Designing a minibinder against Mal d 1

Our target is Mal d 1, the major allergen of apple.

Target sequence: MVVKTKQDQITVGVAVEALWKAMALDAVIVIPKIMSSIVRSIDVIEGDGGLGSVLLFNLATYSVESNRVQTEKIVELDESQYRYALQVVKGPALTLRNFSALTSFFQLRKMGEQETLVDMKVEYETEKEEANSGEIAMQPVTSYIQLLEKYLLES

Starting binder, a helical protein of 94 residues: VDEAYNAQLEAEGMGGLKGKKPTPKIKEAFNKFAEKKIKYKESGSKEDYKEFFEAAKEAGRVLLEEYDIKDVLKFMQNFLTSDELKELEEILKQ

Predicted structure:
């Protein structure tokens, strides 16, 4: 069992406070709006929506019941440092994507009034070694930040 | 295909699948592929592997009706090992 990491940074053209609110505070409302073809809705099934809470993602597609939901746990949430992390507990991100563990970490840093630097990290485990597993694990994380940017710029 | 497939599709203007929602035909093919992968993952049998990879080929062919092969392979890499993806690529180029 080998825990590996992949890190990346991107800069987005939105205010840090707006990005933080959309990402960490309003995820239950925002994610189904920006990913409507994938996520039908999100329920908080443990906790109050803060650190340690478990979110159940009701997924928009699949004929097999075991693939219709994914659960993720908030394992970091620090508003003073703009740190946020989601750990996949169960679901197709693990059962279909060749990972045995997958956790995504974010830290936001203000660079200007409409400019935020996003530090992204994924921690992952695989059952088989694959050279490009880090890029594969990171791609949805990068895509999510880009969708948040688009949402905020259009709203 | 869930968070991985559709997040990648939407975030990148479909990750090479160009802003389209999956058609019913694509959804059906991918759901069959997903079912066969889970069955193979549970059993490890040669017969289940064959069924899984046949479903992968069908999903790839269905996706090619709407998308370029590079985009199809970029999507399928989420679910296949590098050896499986290379084999799929050879088949789809025929």
């Amino acid at each position: 069992m080998v825990v590996k990491t992949k890190q990346d940074q991107i800069t987005v053209g939105v205010a840090v406070e707006a990005l933080w609110k959309a990402m960490a505070l309003d995820a239950v409302i925002v994610i189904p709006k920006i990913m409507s073809s994938i996520v039908r809705s999100i329920d908080v099934i443990e906790g109050d929506g803060g650190l340690g809470s478990v979110l159940l993602f009701n997924l928009a597609t699949y004929s097999v019941e075991s693939n219709r939901v994914q659960t993720e746990k908030i394992v970091e949430l620090d508003e003073s440092q703009y740190r946020y992390a989601l750990q996949v507990v169960k679901g197709p991100a693990l059962t279909l994507r060749n990972f045995s563990a997958l956790t995504s970490f974010f830290q936001l840093r203000k660079m200007g009034e409409q400019e935020t630097l996003v530090d992204m990290k994924v921690e992952y485990e695989t059952e088989k070694e694959e050279a490009n597993s880090g890029e594969i694990a990171m791609q949805p994380v990068t895509s999510y930040i880009q969708l948040l940017e688009k949402y905020l710029l259009e709203s | 295909v869930d968070e991985a497939y559709n997040a990648q599709l939407e975030a990148e203007g479909m990750g090479g699948l160009k802003g389209k929602k999956p058609t019913p035909k694509i959804k059906e093919a991918f759901n069959k592929f997903a079912e066969k992968k889970i069955k193979y993952k549970e059993s490890g049998s040669k017969e289940d592997y064959k069924e899984f990879f046949e479903a992968a080929k069908e999903a790839g062919r269905v996706l090619l009706e709407e998308y370029d092969i590079k985009d199809v392979l970029k999507f399928m890499q989420n679910f296949l090992t590098s050896d499986e993806l290379k084999e799929l690529e050879e088949i789809l180029k025929q």

The site on the target includes the helical residues L94, L96 and I136 and the loop residues Y62, V64, R97, N98 and E130. At the start, the binder surrounds target L96 with A34, K37 and I38 from helix 2 and F79 from helix 4. Binder K37, K41 and S82 add hydrogen bonds. Every structure and binding effect we discuss is computed, with nothing measured. Each candidate is made from the best design so far and compared with it.

Does E10K+E12F+N31D weaken or strengthen the predicted association with the target?

Result: It strengthens it, and all three mutations carry forward. In helix 1, E12 had no steady partner, whereas F12 nestles among target M35, I38, L59 and P92, a hydrophobic patch suited to an aromatic ring. Position 10 trades a faint contact with target M35 for contact with Q139. In helix 2, D31 retains target Y62, adds V64 and hydrogen-bonds to the S63 backbone. The binder shifts, and its Y5 and Q8 engage the target's S36–S37 loop. We cannot credit any one mutation.

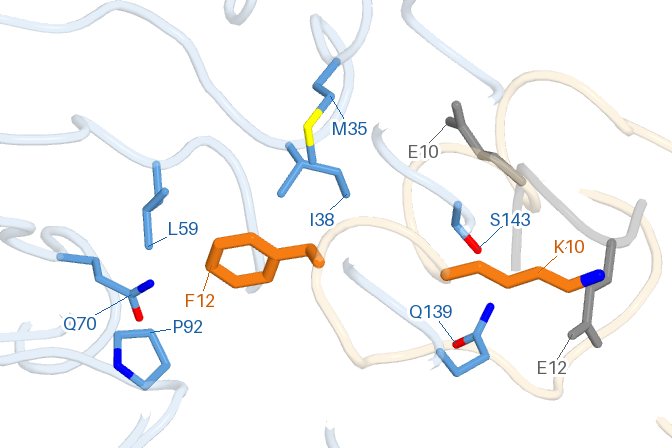
E12F and E10K near target M35, I38, L59, P92 and Q139, with the old binder laid onto the new pose, old side chains gray, new ones orange and target residues blue. Each close-up shows one of several predicted models, with close polar atoms joined by dashes; the description keeps to bonds found in a majority of the models.

Is A7W+K10F+Q77Y expected to keep, gain or lose binding?

Result: Likely to lose a great deal. In helix 4, Y77 retains target I136 and adds a hydrogen bond to N132. But the binder moves: W7 and F10 in helix 1 only graze the target, position 10 leaves target Q139, and Q8 loses its hydrogen bonds to target S36 and S37. The bulky rings may unseat helix 1.

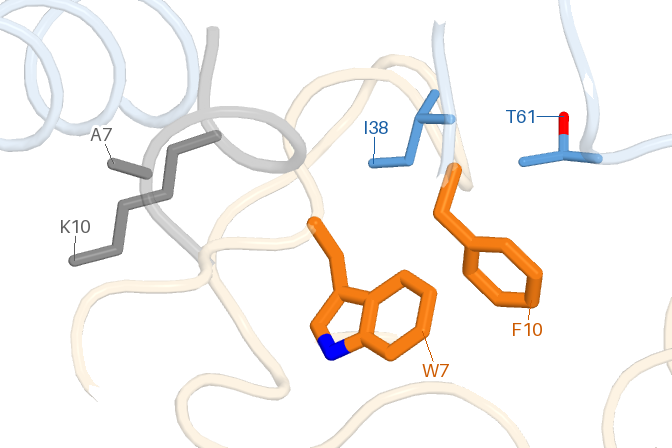
K10F and A7W with target I38 and T61, the old binder laid onto the new pose.

Should K10Y+A11L+K37R go into the affinity-maturation round?

Result: No; it is predicted to undermine binding severely. R37 still holds target L96, exchanging a hydrogen bond to N98 for one to the R97 backbone. In a shifted pose, binder positions 10 and 11 abandon target M35, Q139, S143 and Y144 for T61. Leucine may be too large for alanine's place, though this candidate cannot isolate that.

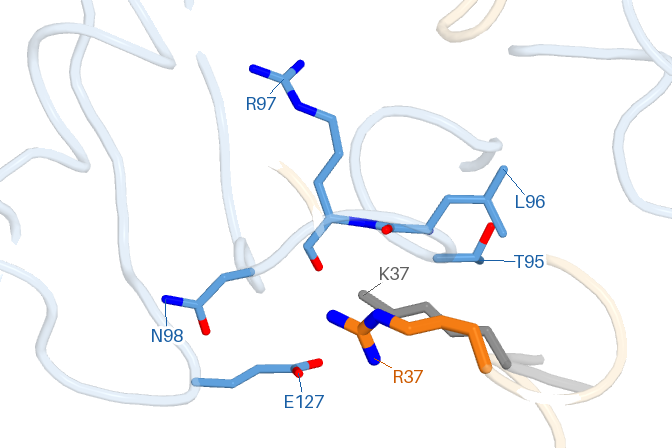
K37R beside target L96, R97 and N98.

Does L80D improve binding, or is it a liability?

Result: It is a major predicted liability. L80, in a binder loop, hydrogen-bonds through its backbone to target N98. With aspartate, the binder cannot be placed reliably, so we have no new contacts to read. Perhaps the loop needs leucine's hydrophobic side chain to hold its shape.

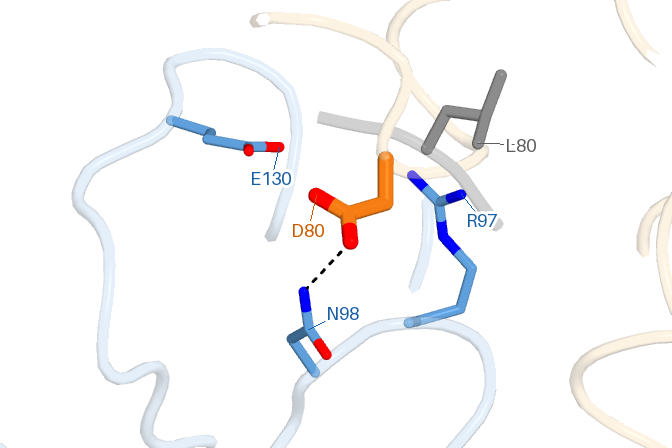
L80D with target R97, N98 and E130.

Does A34L weaken or strengthen the modelled association?

Result: It weakens it greatly. In helix 2, L34 still meets target L96 and also reaches Y62, but binder F79 loses target R97. The larger side chain may crowd the fit around target L96, so an added contact need not be a gain.

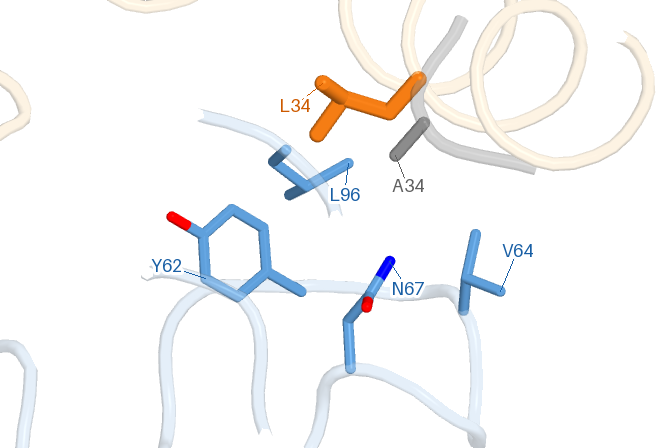
A34L among target Y62, V64, N67 and L96.

Would you expect K27L+K37P+F75Y to keep, gain or lose binding?

Result: Likely to lose heavily, and no dependable complex emerges. Previously, K27 touched target Y62, K37 hydrogen-bonded to target L96 and N98, and F75 in helix 4 had no steady partner. Proline cannot make lysine's side-chain bonds and tends to break helices, which makes it a reasonable suspect.

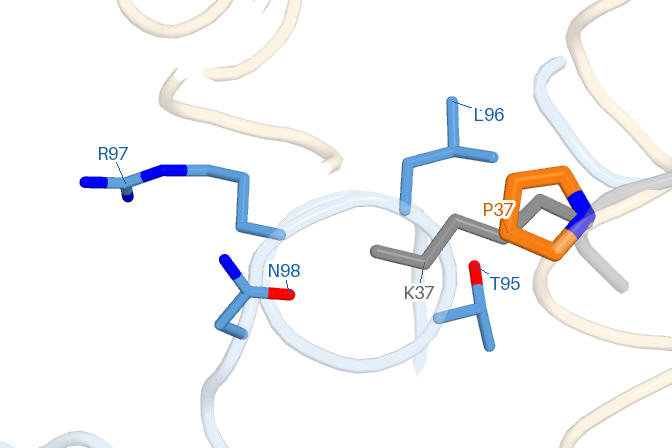
K37P near target L96, R97 and N98, the variant laid onto the earlier design's pose.

Should K27L alone go into the affinity-maturation round?

Result: Yes; it is predicted to boost binding, and it carries forward. This helix 2 position rests against target Y62 before and after, and binder K10 gains target S143. Leucine plausibly offers the aromatic ring a better nonpolar partner. The previous candidate's loss now points toward K37P, F75Y or the combination.

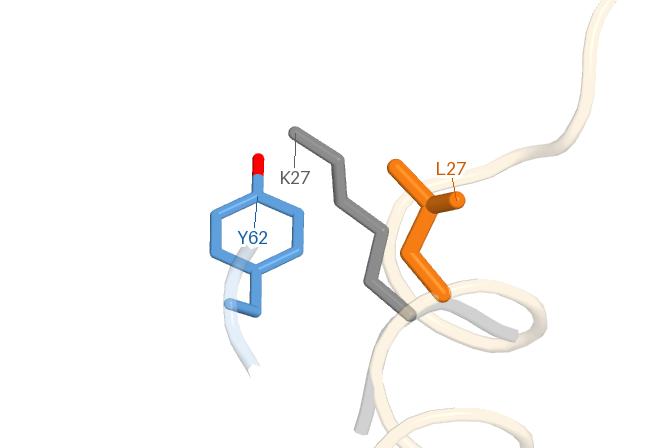
K27L beside target Y62.

Does E35I improve binding, or is it a liability?

Result: Neither; it is predicted to be about neutral, and we keep E35. The glutamate in helix 2 lies against target V64, while isoleucine finds no lasting partner, and binder F30 loses target L96. Apparently these contacts can go at little cost.

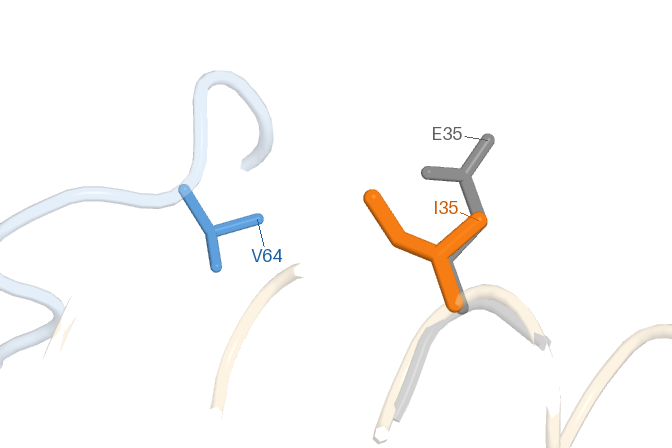
E35I with target V64.

Does L80F weaken or strengthen the computed association?

Result: It weakens it sharply. The loop's backbone hydrogen bond to target N98 survives, so the contacts do not explain the loss. Hydrophobic character alone seems insufficient here, and leucine's shape may matter too.

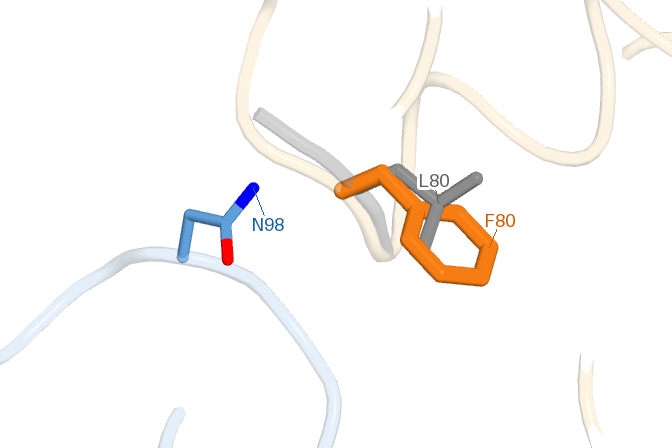
L80F beside target N98.

Can anyone tell me whether K41P+F79H+T81S is expected to keep, gain or lose binding?

Result: Likely to lose a lot, with no trustworthy placement of the binder. K41 had bonded to the target L94 backbone and touched T95, F79 had covered target L96 and R97, and loop residue T81 had made only glancing contacts. Proline may distort helix 2, and histidine is more polar than phenylalanine, but we cannot separate the effects.

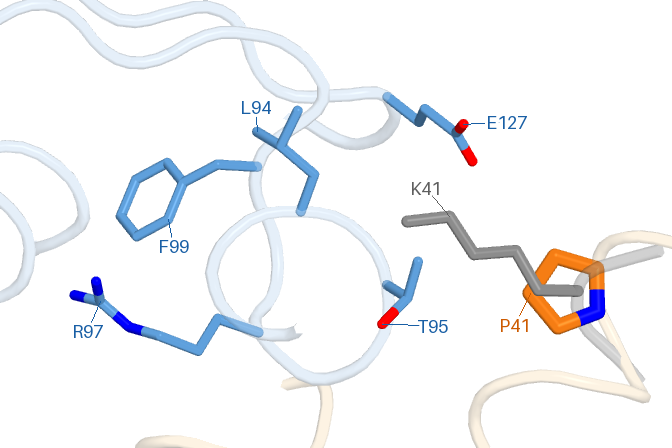
K41P near target L94, T95 and E127, the variant laid onto the earlier design's pose.

Should A34K go into the affinity-maturation round?

Result: No; predicted binding falls steeply. K34 keeps target L96 and adds a salt bridge to E65 and a hydrogen bond to the V64 backbone. Yet binder K10, F30 and D31 lose target S143, L96 and Y62, respectively. Since leucine also fares badly, position 34 probably needs to stay small.

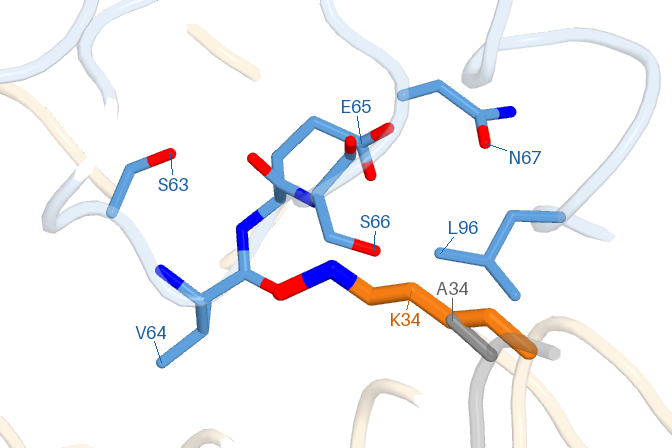
A34K among target V64, E65 and L96.

Does L9S improve binding, or is it a liability?

Result: It is a serious liability in the prediction. L9 in helix 1 leans on target I38, which the small, polar serine hardly reaches. Binder K10 also loses target S143, and D31 loses target Y62. The leucine likely helps anchor its helix through hydrophobic contact.

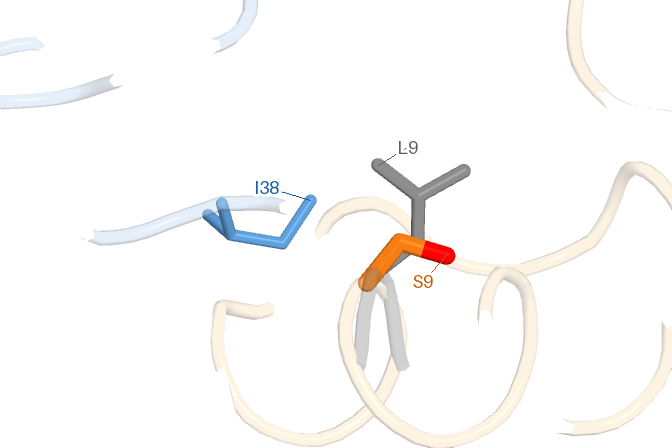
L9S beside target I38.

Does A11I weaken or strengthen the predicted association?

Result: It weakens it greatly. A11 in helix 1 fits against target M35, S143, Y144 and L147. Isoleucine keeps the first two and reaches P140 but gives up Y144 and L147, while binder L9 loses target I38. The branched side chain seems to wedge the helix out of position.

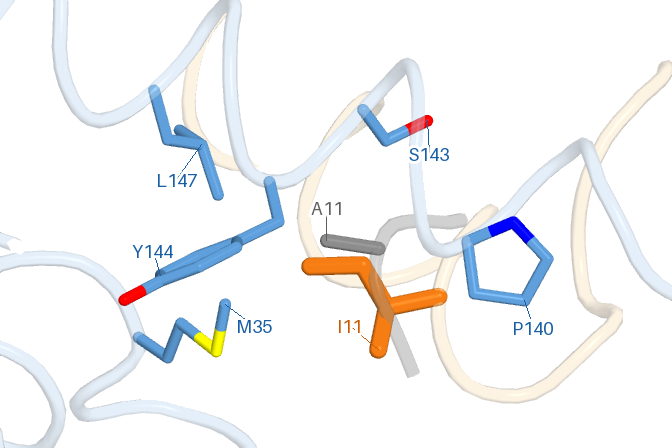
A11I among target M35, P140, S143, Y144 and L147.

Is Q8F+A11L+F79Q expected to keep, gain or lose binding?

Result: Likely to lose badly, and the binder's position becomes uncertain. Phenylalanine cannot supply Q8's hydrogen bonds to target S36 and S37, leucine enlarges the snug position 11, and glutamine removes the ring that lay against target L96 and R97. Any of these could contribute.

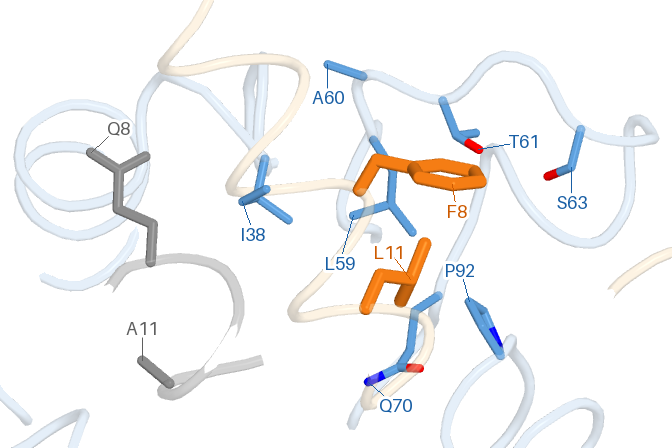
A11L and Q8F with target I38, L59, T61 and P92, the variant laid onto the earlier design's pose.

Should L80R go into the affinity-maturation round?

Result: No; it is expected to undermine binding severely. The backbone bond to target N98 persists, while binder F30 loses target L96 and M14 gains target Y62, which hardly explains the drop. With acidic, aromatic and basic replacements all costly, we may infer that leucine supports the binder's own structure.

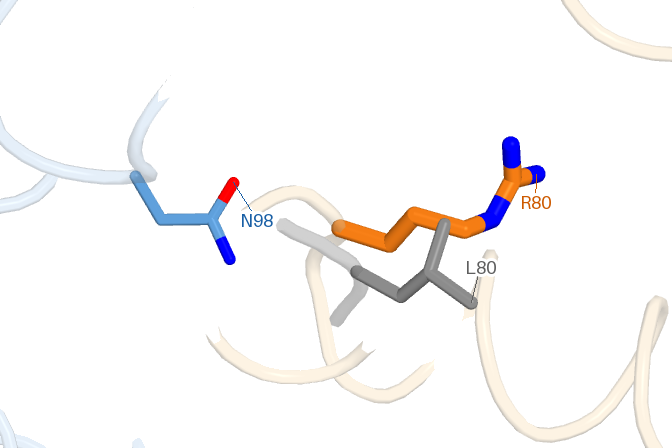
L80R beside target N98.

Does K10E+K46E+A59L improve binding, or is it a liability?

Result: Neither; modelled binding is about the same, and the mutations are not kept. E10 only brushes target Q139 and S143, where K10 made fuller contact. Positions 46 and 59, in helix 3, have no steady target contact before or after. A positive charge at position 10 appears dispensable, unless the other mutations compensate.

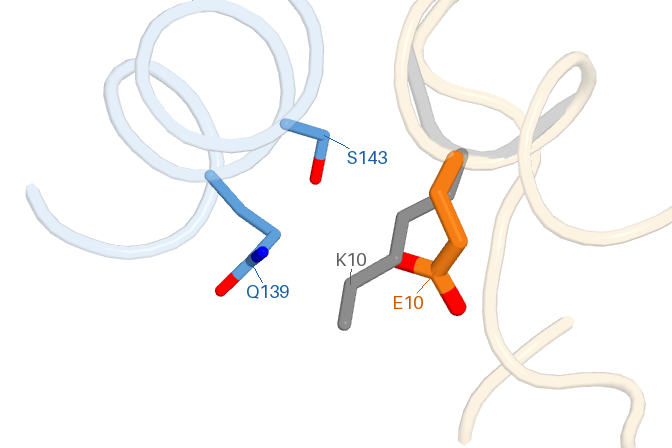
K10E beside target Q139 and S143.

Does N78L weaken or strengthen the modelled association?

Result: It weakens it sharply. N78 in helix 4 lightly touches target L96, R97, N98 and I136. Leucine settles against I136, but binder G13 loses its backbone hydrogen bond to target R97, and K10 leaves target Q139 and S143. A local hydrophobic gain may disturb the wider fit.

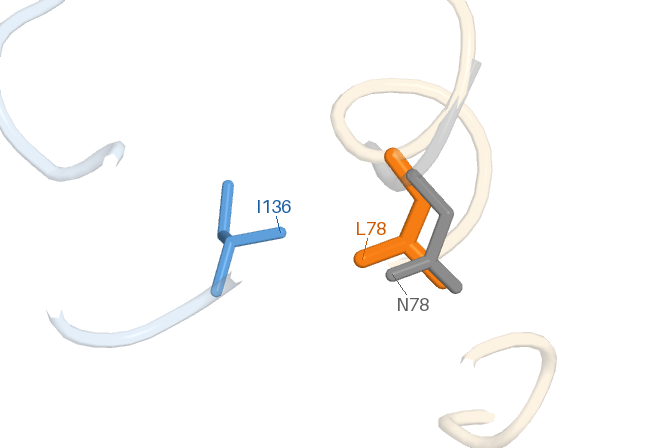
N78L beside target I136.

The best design overall is E10K+E12F+K27L+N31D, predicted to bind far better than the start, with a confidently modelled interface.

Final sequence: VDEAYNAQLKAFGMGGLKGKKPTPKILEAFDKFAEKKIKYKESGSKEDYKEFFEAAKEAGRVLLEEYDIKDVLKFMQNFLTSDELKELEEILKQ

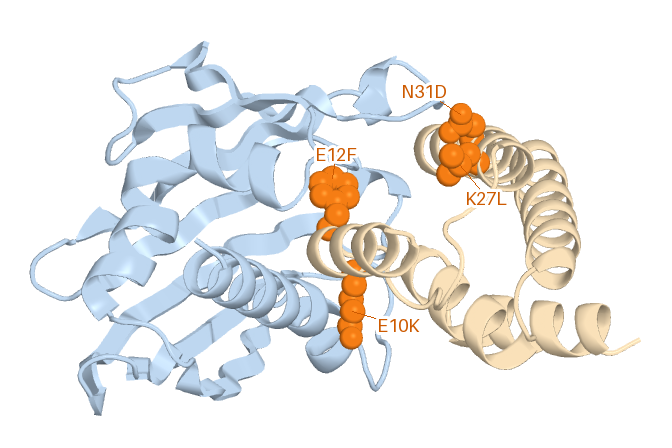
The whole final complex, target pale blue and binder pale orange, with side chains that differ from the start as orange spheres.

So what does this target want? On binder helix 1, the predictions favor hydrophobic L9 and aromatic F12 at the patch around target I38, although F12 is never tested alone. They also favor a hydrogen-bonding Q8 for target S36 and S37, and a small A11 against target M35 and Y144.

On helix 2, they favor nonpolar L27 against target Y62 and a small A34 beside target L96, which binder K37, I38 and F79 also enclose. Binder G13, K37, K41 and L80 hydrogen-bond to the target stretch from L94 to N98, and binder S82 to target E130. Binder positions 10 and 35 look more tolerant.

The predictions argue against enlarging binder positions 11 or 34, putting serine at 9 or leucine at 78, replacing L80 and, less directly, placing proline in helix 2. Above all, they disfavor a new local contact that comes at the expense of the fit elsewhere.